Researcher: The target is a thioesterase domain-containing protein from Pseudonocardiaceae, possibly one domain of it. Target sequence: MTVARYFDEVVDQLTLAGIDVTTMDIDISFAQPMRGQLLTDPGTVLRWREDLGWSTGRRSTGPSAHPTQVAGLLASG
The binder is an 80-residue minibinder. Starting design: GNKEGEPLAVLKLIDDDDVEEYEFYSEEDVLKFLRKVVESPPLKRIIIKPIKKDISADSLDEIFKIIKEKKEKLEKEKKQ

Co-folded model of the target and the binder:
């Protein structure tokens, strides 16, 4: 699964959870792990690093997190 | 919602102190540009901002395969 496909699946899961993604950034460095971020309509930013996974600053997954786990970061629970 | 005059995607090419920003209004132009950049040395840092979901994941998949190959080659060259 490529990074583009993975981001699409995360956005799909966020949409299913009622959360709109307004901005997506995919930051490619050839010497460093790739990074990205999603800005959501509530205003929360999800930050991603290829080697660390997703983070909201307060909660995080590990690397290789399933898209449903990522959507769970923004849910109350 | 999309508005007229809004680009499909914005790309930023970053090379140390230099940042170049490009706006694209079609998927074909995005993919042609990305392919050229990722295939040309020196490999720059790239920020891809898809503004509209009109860019297909299958189309980007090819670009990311090239990126993966380049990253693997660079890692091998660093060990030599």
């Amino acid at each position: 699964m490529t990074v583009a496909r993975y981001f699409d699946e995360v956005v799909d899961q966020l949409t299913l959870a009622g959360i709109d993604v307004t901005t997506m950034d995919i930051d490619i460095s050839f010497a460093q792990p790739m990074r990205g971020q999603l800005l959501t309509d509530p205003g929360t930013v999800l930050r991603w690093r290829e080697d660390l996974g997703w983070s909201t600053g307060r909660r995080s997954t590990g690397p290789s997190a399933h898209p449903t786990q990522v959507a769970g970061l923004l849910a109350s629970g | 919602g999309n508005k007229e005059g809004e680009p499909l995607a914005v790309l930023k090419l970053i090379d140390d102190d230099d940042v170049e920003e490009y706006e694209f209004y079609s998927e074909e132009d995005v993919l042609k540009f990305l392919r050229k950049v990722v295939e040309s040395p020196p490999l720059k840092r790239i920020i891809i901002k898809p503004i509209k979901k009109d860019i297909s994941a299958d189309s980007l998949d090819e670009i990311f395969k090239i990126i993966k190959e380049k990253k693997e080659k660079l890692e091998k060259e660093k060990k030599q």
All structures and binding effects discussed here are computed, none measured. How does the starting design sit?

Modeller: It uses strand 3 and helix 2. In the strand, the backbones of I46 and I48 hydrogen-bond with those of the target's I28 and I26. Positive binder side chains face target acids: R45 pairs with D27, K49 with D25, and K53, in the loop after the strand, with D12. R45 also lies close to the target's R35, a like charge. On helix 2, F64 packs against a mostly greasy group, T2, V3, A4, I26, I28 and M34, while L60 meets A4, A57 meets R5 and D61 hydrogen-bonds to T2. The target's F30 is covered by V38, L43, I67, K70, K71 and L74.

Researcher: The first candidate carries A57M, L60W, D61N and F64L, all on helix 2. What is the outcome?

Modeller: It scores below the starting design, which remains the incumbent. The residues replaced touch R5, A4, T2 and the greasy group around F64, and the variant's own pose is too uncertain to read new contacts from. One plausible strain is bulk, since tryptophan is much larger than the leucine beside A4, but the substitutions are not separated.

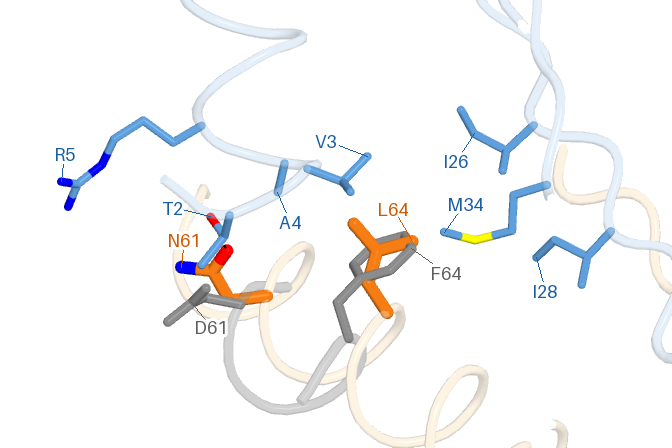
F64L and D61N near target residues T2, V3, A4, R5, I26, I28 and M34, with the old side chains gray, the new ones orange and the target blue. Throughout, dashed lines are the polar contacts of just the one model drawn; the text goes by what most predictions agree on, which may be fewer bonds.

Researcher: Next is K53S with F64V and L74V. Where does that land?

Modeller: The predicted effect is negative, and the incumbent is unchanged. K53 pairs with D12, F64 fills the greasy patch and L74 rests on F30; no trustworthy contacts can be given for their replacements. Serine carries no charge to offer D12, which may contribute, though the smaller valines could matter too.

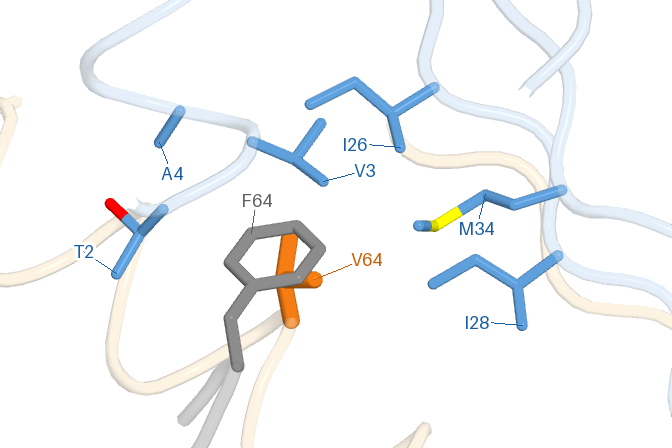
F64V beside target residues T2, V3, A4, I26, I28 and M34.

Researcher: Now F64L again, this time with K71S. How does the pair compare?

Modeller: It outperforms the incumbent in silico and replaces it, so L64 and S71 carry forward. L64 still packs on V3, I26, I28 and M34, but gives up T2 and A4. K71 hydrogen-bonds to the backbone of S29 and Q32 and covers F30; S71 instead hydrogen-bonds to the backbone of A31. Elsewhere, K68 gains a salt bridge with the target's E50 and D61 loses its hydrogen bond to T2. Leucine is smaller than phenylalanine yet still greasy, which probably suits this patch, but the gain belongs to the pair.

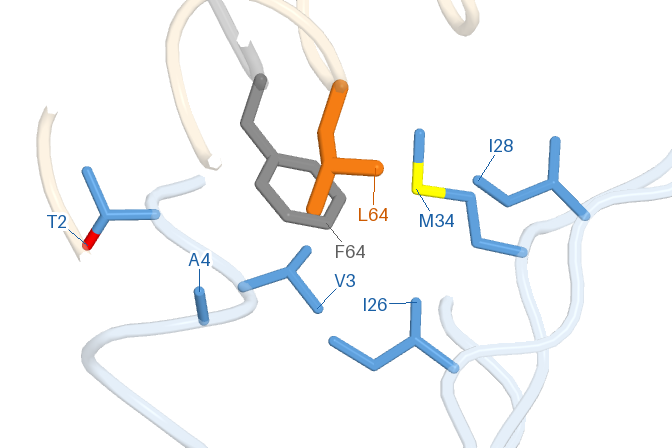
F64L beside target residues T2, V3, A4, I26, I28 and M34.

Researcher: The next candidate has R45S and L74V. What do the predictions say?

Modeller: It falls far below the incumbent, which stays. R45 holds the salt bridge with D27, whereas L74 has no steady target contact at this stage. Serine cannot keep that charge pairing, but the variant's pose is unreliable, and the contacts do not settle whether this loss is the cause.

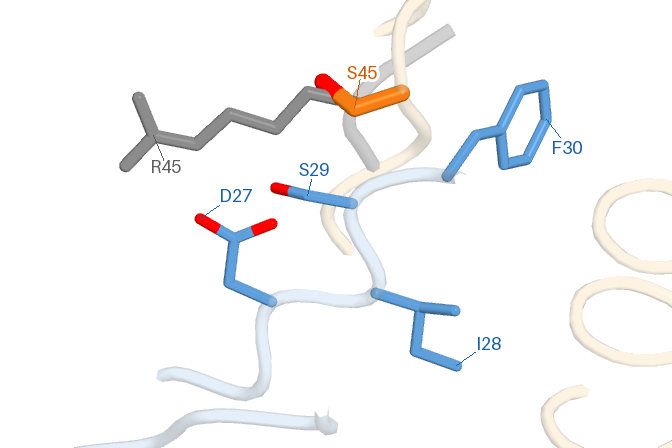
R45S near target residues D27, I28, S29 and F30.

Researcher: What about P50A together with L60F?

Modeller: Predicted affinity decreases sharply, so neither substitution is kept. P50 packs on M24 and L60 on A4, and the model gives no dependable view of what A50 and F60 do instead. Phenylalanine is bulkier than leucine and may crowd the spot by A4; the part played by P50A remains open.

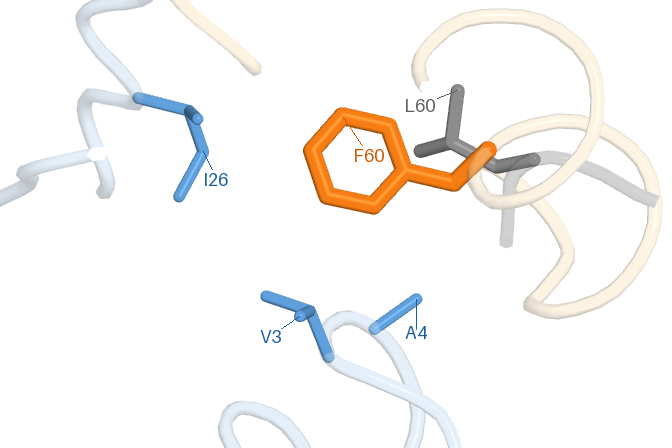
L60F near target residues V3, A4 and I26.

Researcher: The following candidate combines K49P, K68M and L74Y. Its result?

Modeller: It is predicted to destabilize the complex strongly, and the incumbent holds. K49 packs on and pairs with D25, K68 pairs with E50, and L74 has no steady contact to lose. The new contacts cannot be read with confidence. Proline and methionine are both uncharged, so losing charge pairing is a likely part of the cost.

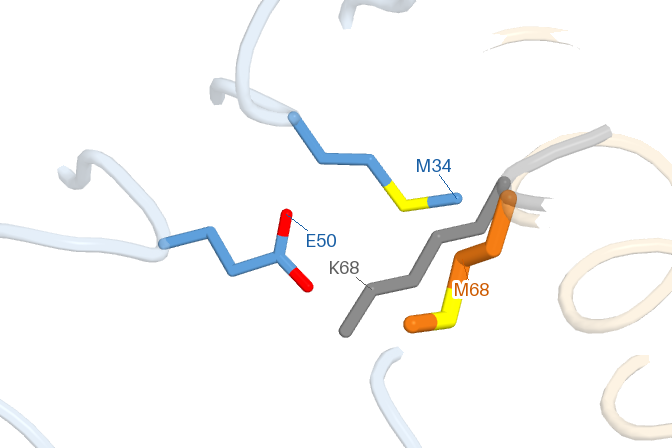
K68M laid onto the earlier design's pose, with target residues M34 and E50.

Researcher: Then I47Q, K53D, L60S and E75P. How do they do together?

Modeller: They underperform badly in silico, and none is carried forward. I47 packs on D25 and D27, K53 pairs with D12, L60 packs on A4, and E75 only grazes A31. Without a firm pose for the variant, the clearest inference is from charge: D53 would place an acid opposite the target's acidic D12, where the two should repel.

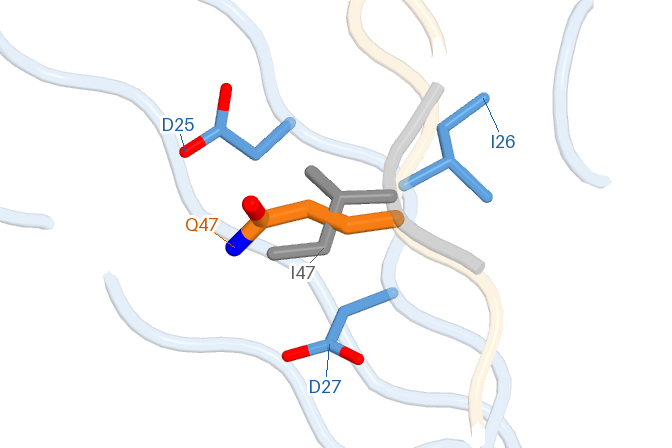
I47Q laid onto the earlier design's pose, with target residues D25, I26 and D27.

Researcher: The next one pairs D61E with E75Q. What happens?

Modeller: It scores far below the incumbent, which is retained. In the incumbent, D61 packs on T2, V3 and A4, and its side chain hydrogen-bonds to the backbone of V3, A4 and R5. E75 has only a fleeting contact with A31. Glutamate has the same charge as aspartate but is longer, so it may not fit that arrangement. The variant's contacts are too uncertain to confirm this.

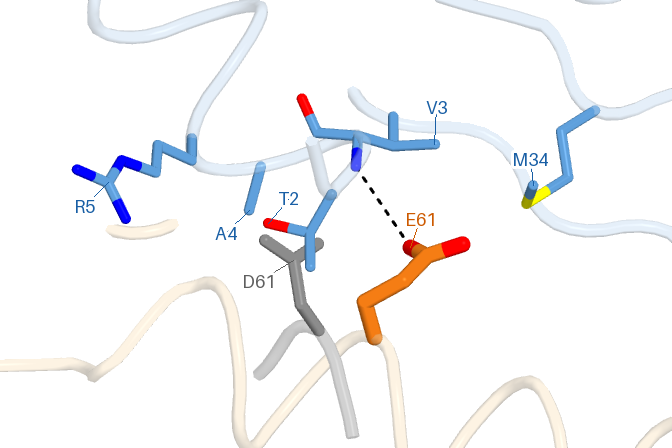
D61E near target residues T2, V3, A4, R5 and M34.

Researcher: And K44E with K49Y and L74Y?

Modeller: The predicted effect is negative, so the incumbent stands. This time the contacts are readable. Y49 still packs on D25 but loses the salt bridge that K49 makes, probably because tyrosine is neutral. E44, like K44, makes only light contact around I28 and F30, now also reaching S29, and position 74 touches nothing steadily before or after. R45 gains packing on S29, while L64 loses V3 and S71 loses its hydrogen bond to the backbone of A31.

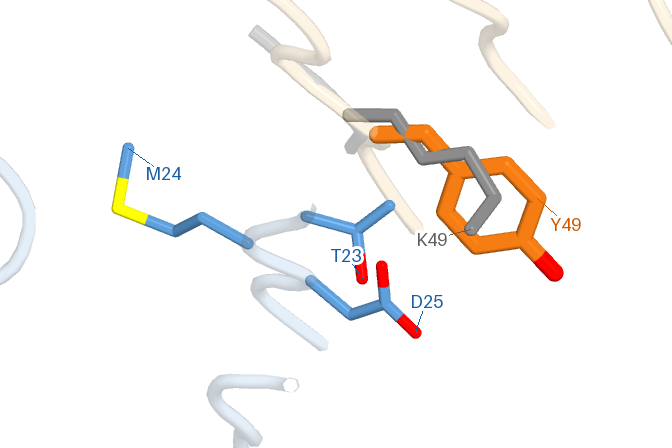
K49Y near target residues T23, M24 and D25.

Researcher: Next come L43T, R45K, I48W and I67F. Where does this candidate rank?

Modeller: Far below the incumbent, which does not change. L43 covers F30, R45 pairs with D27, the backbone of I48 bonds with that of I26, and I67 packs on I28 and F30. What replaces these contacts is unclear. Tryptophan is far larger than isoleucine and may disturb the strand pairing, but with four substitutions at once it cannot be singled out.

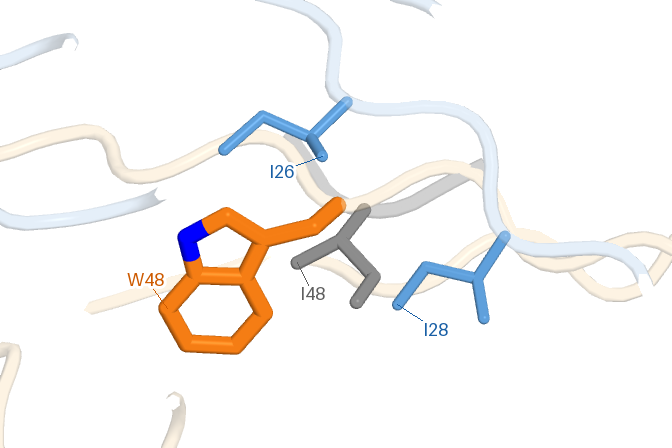
I48W near target residues I26 and I28.

Researcher: D61E returns, now alongside S71K. Does the company make a difference?

Modeller: Predicted affinity again drops by a wide margin, and D61 and S71 stay. D61 hydrogen-bonds to the backbone of V3, A4 and R5, and S71 to that of A31; the model cannot place either replacement convincingly. The extra length of glutamate remains a reasonable suspect, since both candidates with D61E fall, though each has a partner substitution.

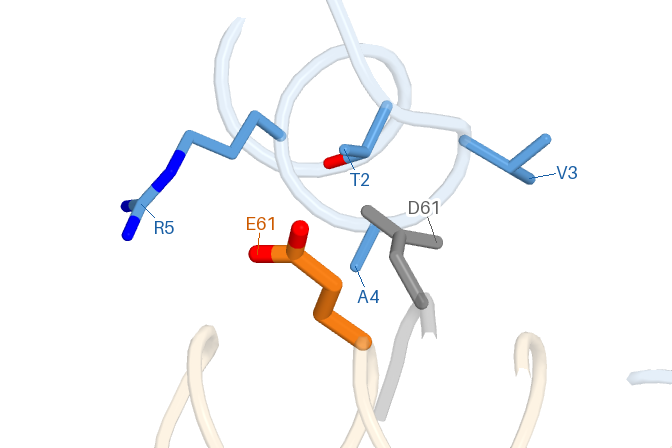
D61E near target residues T2, V3, A4 and R5.

Researcher: The next candidate has K44M, K49N and P50M in strand 3. How does it score?

Modeller: Far below the incumbent, which is kept. Yet several contacts look good: the backbones of M44 and M50 bond with those of F30 and M24, M50 packs on M24 and I26, R45 gains S29, and K52 pairs with D8 and packs on V11. Against that, I47 loses D25 and D27, and A57 loses A4. N49 hydrogen-bonds to D25, but being neutral it cannot replace K49's salt bridge. That may hurt, though the contacts do not explain so large a drop.

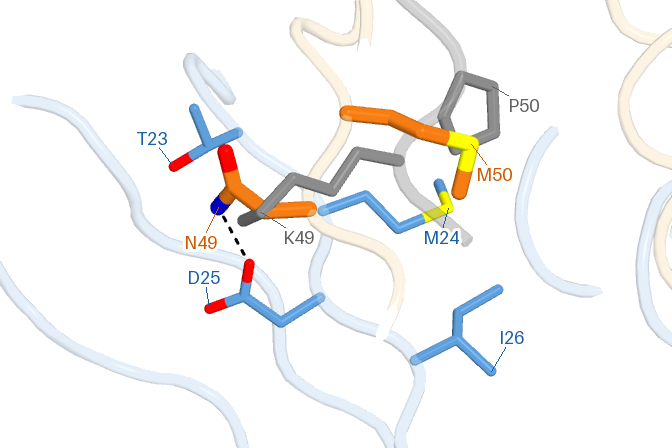
K49N and P50M near target residues T23, M24, D25 and I26.

Researcher: Now L43K, D61G and L74M. What is the verdict?

Modeller: This candidate underperforms in silico, leaving the incumbent in place. K43 only skims F30, where L43 packs. G61 has no side chain to hydrogen-bond with, so D61's bonds to the backbone of V3, A4 and R5 disappear, a likely contributor. Position 74 has no steady contact either way. P42 now covers F30, the backbone of K44 bonds with that of F30, and R45 packs on S29, but I47 loses D25, L64 loses V3 and I67 loses I28.

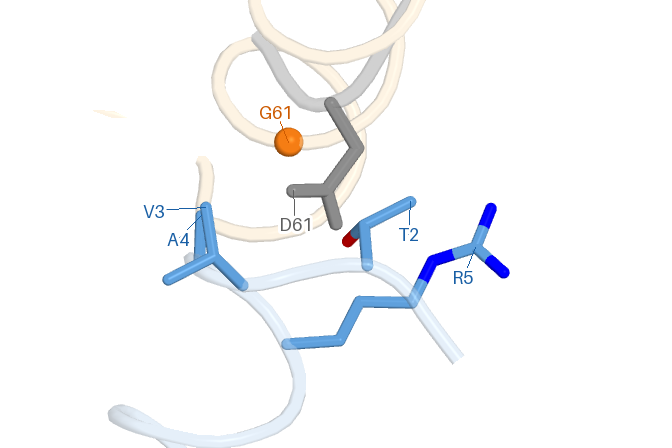
D61G near target residues T2, V3, A4 and R5.

Researcher: Back to the strand, with R45S, K49R and P50V. How does it compare?

Modeller: It scores above the incumbent and takes its place, carrying S45, R49 and V50. S45 gives up the salt bridge with D27 and packs on S29. R49 keeps the pairing with D25 and also packs on T23. V50 still packs on M24 and adds a backbone hydrogen bond with it. D61, K65 and K68 now reach M1, while L43 loses F30, I47 loses D25 and A57 loses R5. Keeping a positive charge opposite D25 probably helps, but the gain is shared among the substitutions.

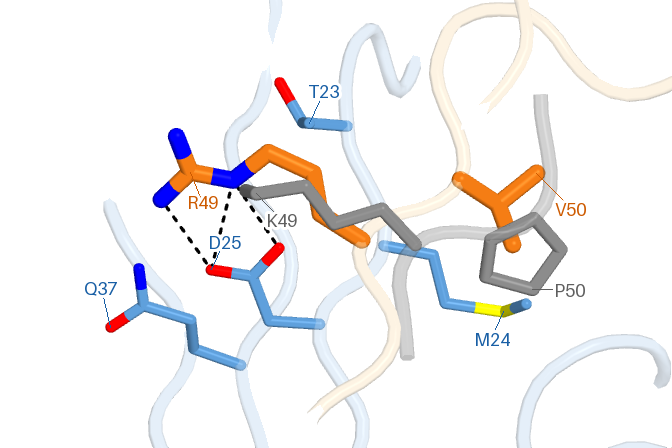
K49R and P50V near target residues T23, M24, D25 and Q37.

Researcher: The next set is D16P, K44E, I48V and K53R. What is its effect?

Modeller: It is predicted to stabilize the complex, and P16, E44, V48 and R53 join the incumbent. The clearest change is at position 53: K53 has no steady contact in the preceding design, whereas R53 pairs with D8 and D12, hydrogen-bonds to the backbone of D8 and packs on V11. A positive side chain suits those acids, which likely helps. E44 and V48 keep their backbone bonds with F30 and I26, and position 16 touches nothing in either design. No substitution is tested alone.

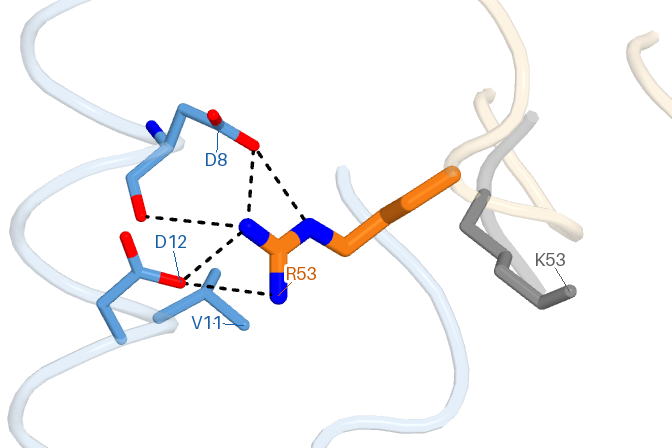
K53R near target residues D8, V11 and D12.

Researcher: Then V48L, K68D and E72D. How does this one fare?

Modeller: Its predicted effect is strongly negative, so the incumbent remains. L48 keeps the backbone bond with I26. K68, however, packs on M1, I28, F30 and M34, and D68 has no steady contact, perhaps because aspartate is too short to reach them. E72's slight touch on F30 also goes. D61 gains a hydrogen bond to T2 but loses one to the backbone of V3; L64 gains V3 and I26, while V50 loses M24 and A57 loses A4.

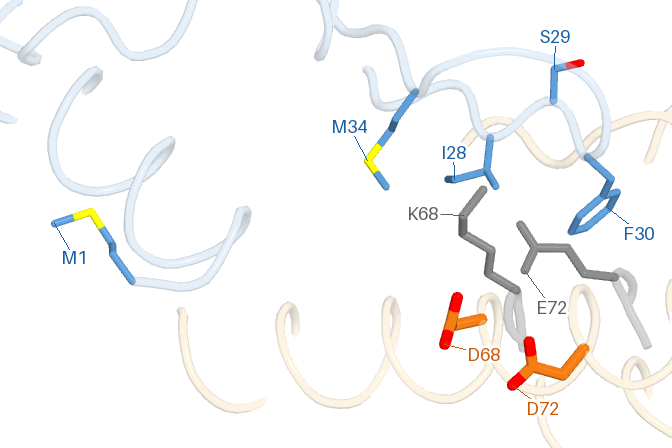
K68D and E72D near target residues M1, I28, S29, F30 and M34.

Researcher: What about S45I and D61Y?

Modeller: They send the score far below the incumbent's, and both are dropped. S45 packs on S29, while D61 packs on M1, T2 and A4 and hydrogen-bonds to the backbone of V3, A4 and R5. The variant's contacts are not resolved. Tyrosine is bulkier than aspartate and lacks its charge, so it is probably a poor stand-in there, though S45I may also contribute.

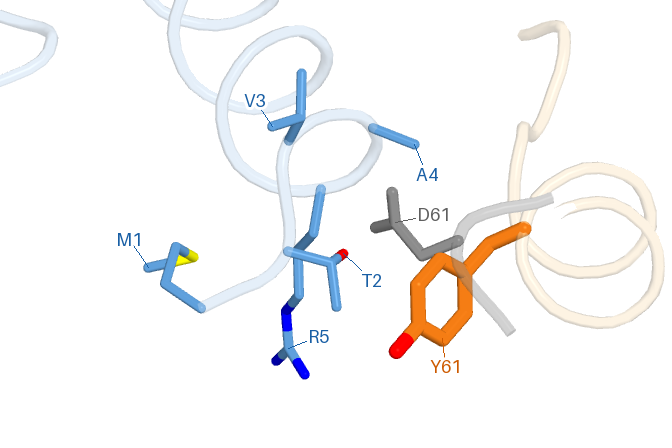
D61Y near target residues M1, T2, V3, A4 and R5.

Researcher: The next candidate brings E39I, I46V, A57V and K68E. Where does it come out?

Modeller: Above the incumbent, so I39, V46, V57 and E68 are carried forward. I39 packs on F30, where E39 makes no steady contact; a greasy side chain plausibly suits that ring. V46 keeps its backbone bond with I28 and its packing on F30. V57 holds A4 and R5 and adds D8. E68 keeps I28 and M34 but releases M1 and F30. I47 regains D25, and the backbone of K52 bonds with that of T22. D61 gains a hydrogen bond to T2 but loses those to the backbone of V3 and A4, and V50 loses its packing on M24. The contacts do not divide the credit.

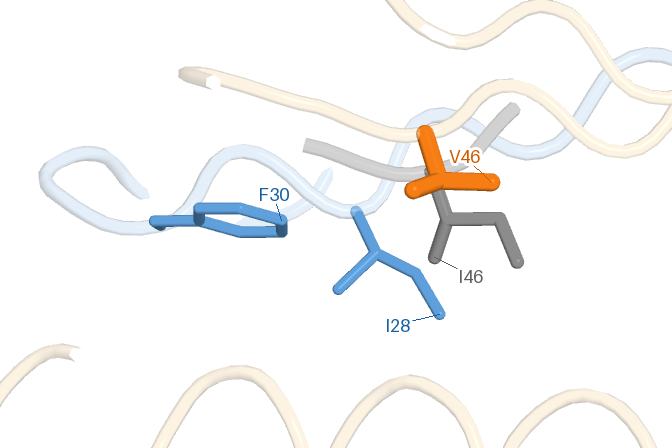
I46V near target residues I28 and F30.

Researcher: And L43S, E44D, I67L and L74F?

Modeller: Predicted affinity decreases, and the incumbent is unchanged. S43 and F74 barely meet F30, where both leucines pack, and I39 loses it too. Serine is small and polar, so weaker cover of F30 is a likely factor. D44 keeps its backbone bond with F30, and L67 still packs on I28. V50 gains M24, and K65 and E68 gain T2, but I47 loses D25 and D61 loses A4.

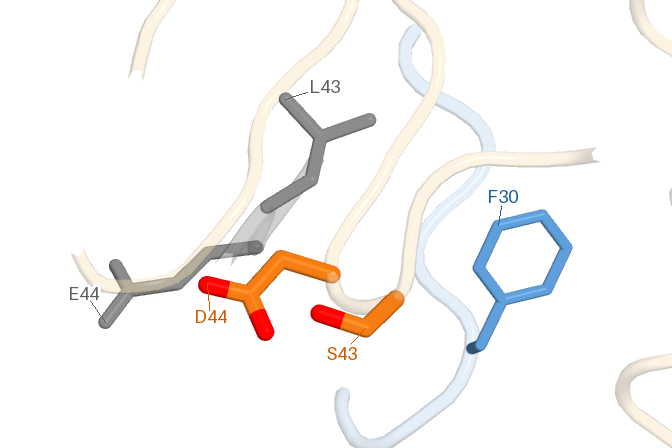
E44D and L43S near target residue F30.

Researcher: Which design stands at the end?

Modeller: The one that brings in I39, V46, V57 and E68 is the overall best, and it scores far above the starting design. Final sequence: GNKEGEPLAVLKLIDPDDVEEYEFYSEEDVLKFLRKVVISPPLESVIVRVIKRDISVDSLDEILKIIEEKSEKLEKEKKQ

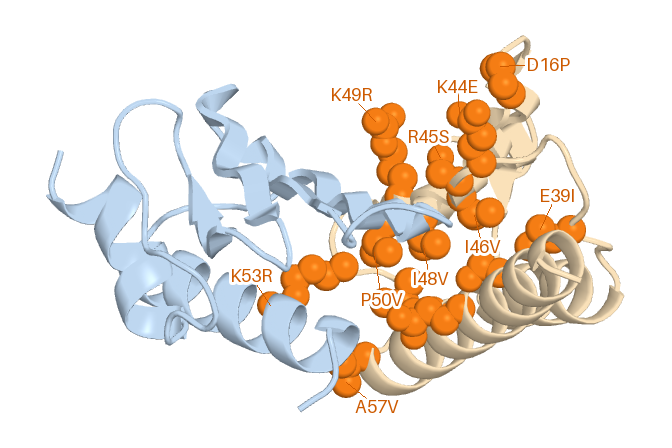
The whole final complex, with the target pale blue, the binder pale orange and the side chains that differ from the start shown as orange spheres.

Researcher: What, then, does this target want from a binder?

Modeller: The predictions favor a strand that pairs with the target's M24 to F30 stretch, flanked by a helix. In the strand, valine at 46, 48 and 50 sits in the best design, while tryptophan or leucine at 48 and alanine or methionine at 50 appear only in losing candidates. Position 45 is unsettled: serine occurs in both a losing and a winning set.

Around the strand, the target is acidic. The predictions favor a positive side chain at 49, facing D25, and at 53, facing D8 and D12. Neutral replacements at 49, and serine or aspartate at 53, all sit in candidates that fall.

F30 wants greasy cover. Leucine at 43 and 74 and isoleucine at 67 survive every challenge, and isoleucine at 39 arrives with a gain. Polar residues at 43 are best avoided.

On the helix, leucine at 60 beside A4 outlasts larger and polar alternatives, and valine at 57 fares better than methionine, though in different company. Leucine at 64 suits V3, A4, I26 and I28. Aspartate at 61 is the most consistent helix preference: asparagine, glutamate, glycine and tyrosine all come with losses. In the final model it bonds to T2 and pairs with R5. At 68, glutamate is favored over aspartate, which loses its contacts.

Nearly all of this rests on substitutions made together, so each preference is a strong hint at best, and whether any of these designs really binds is unknown.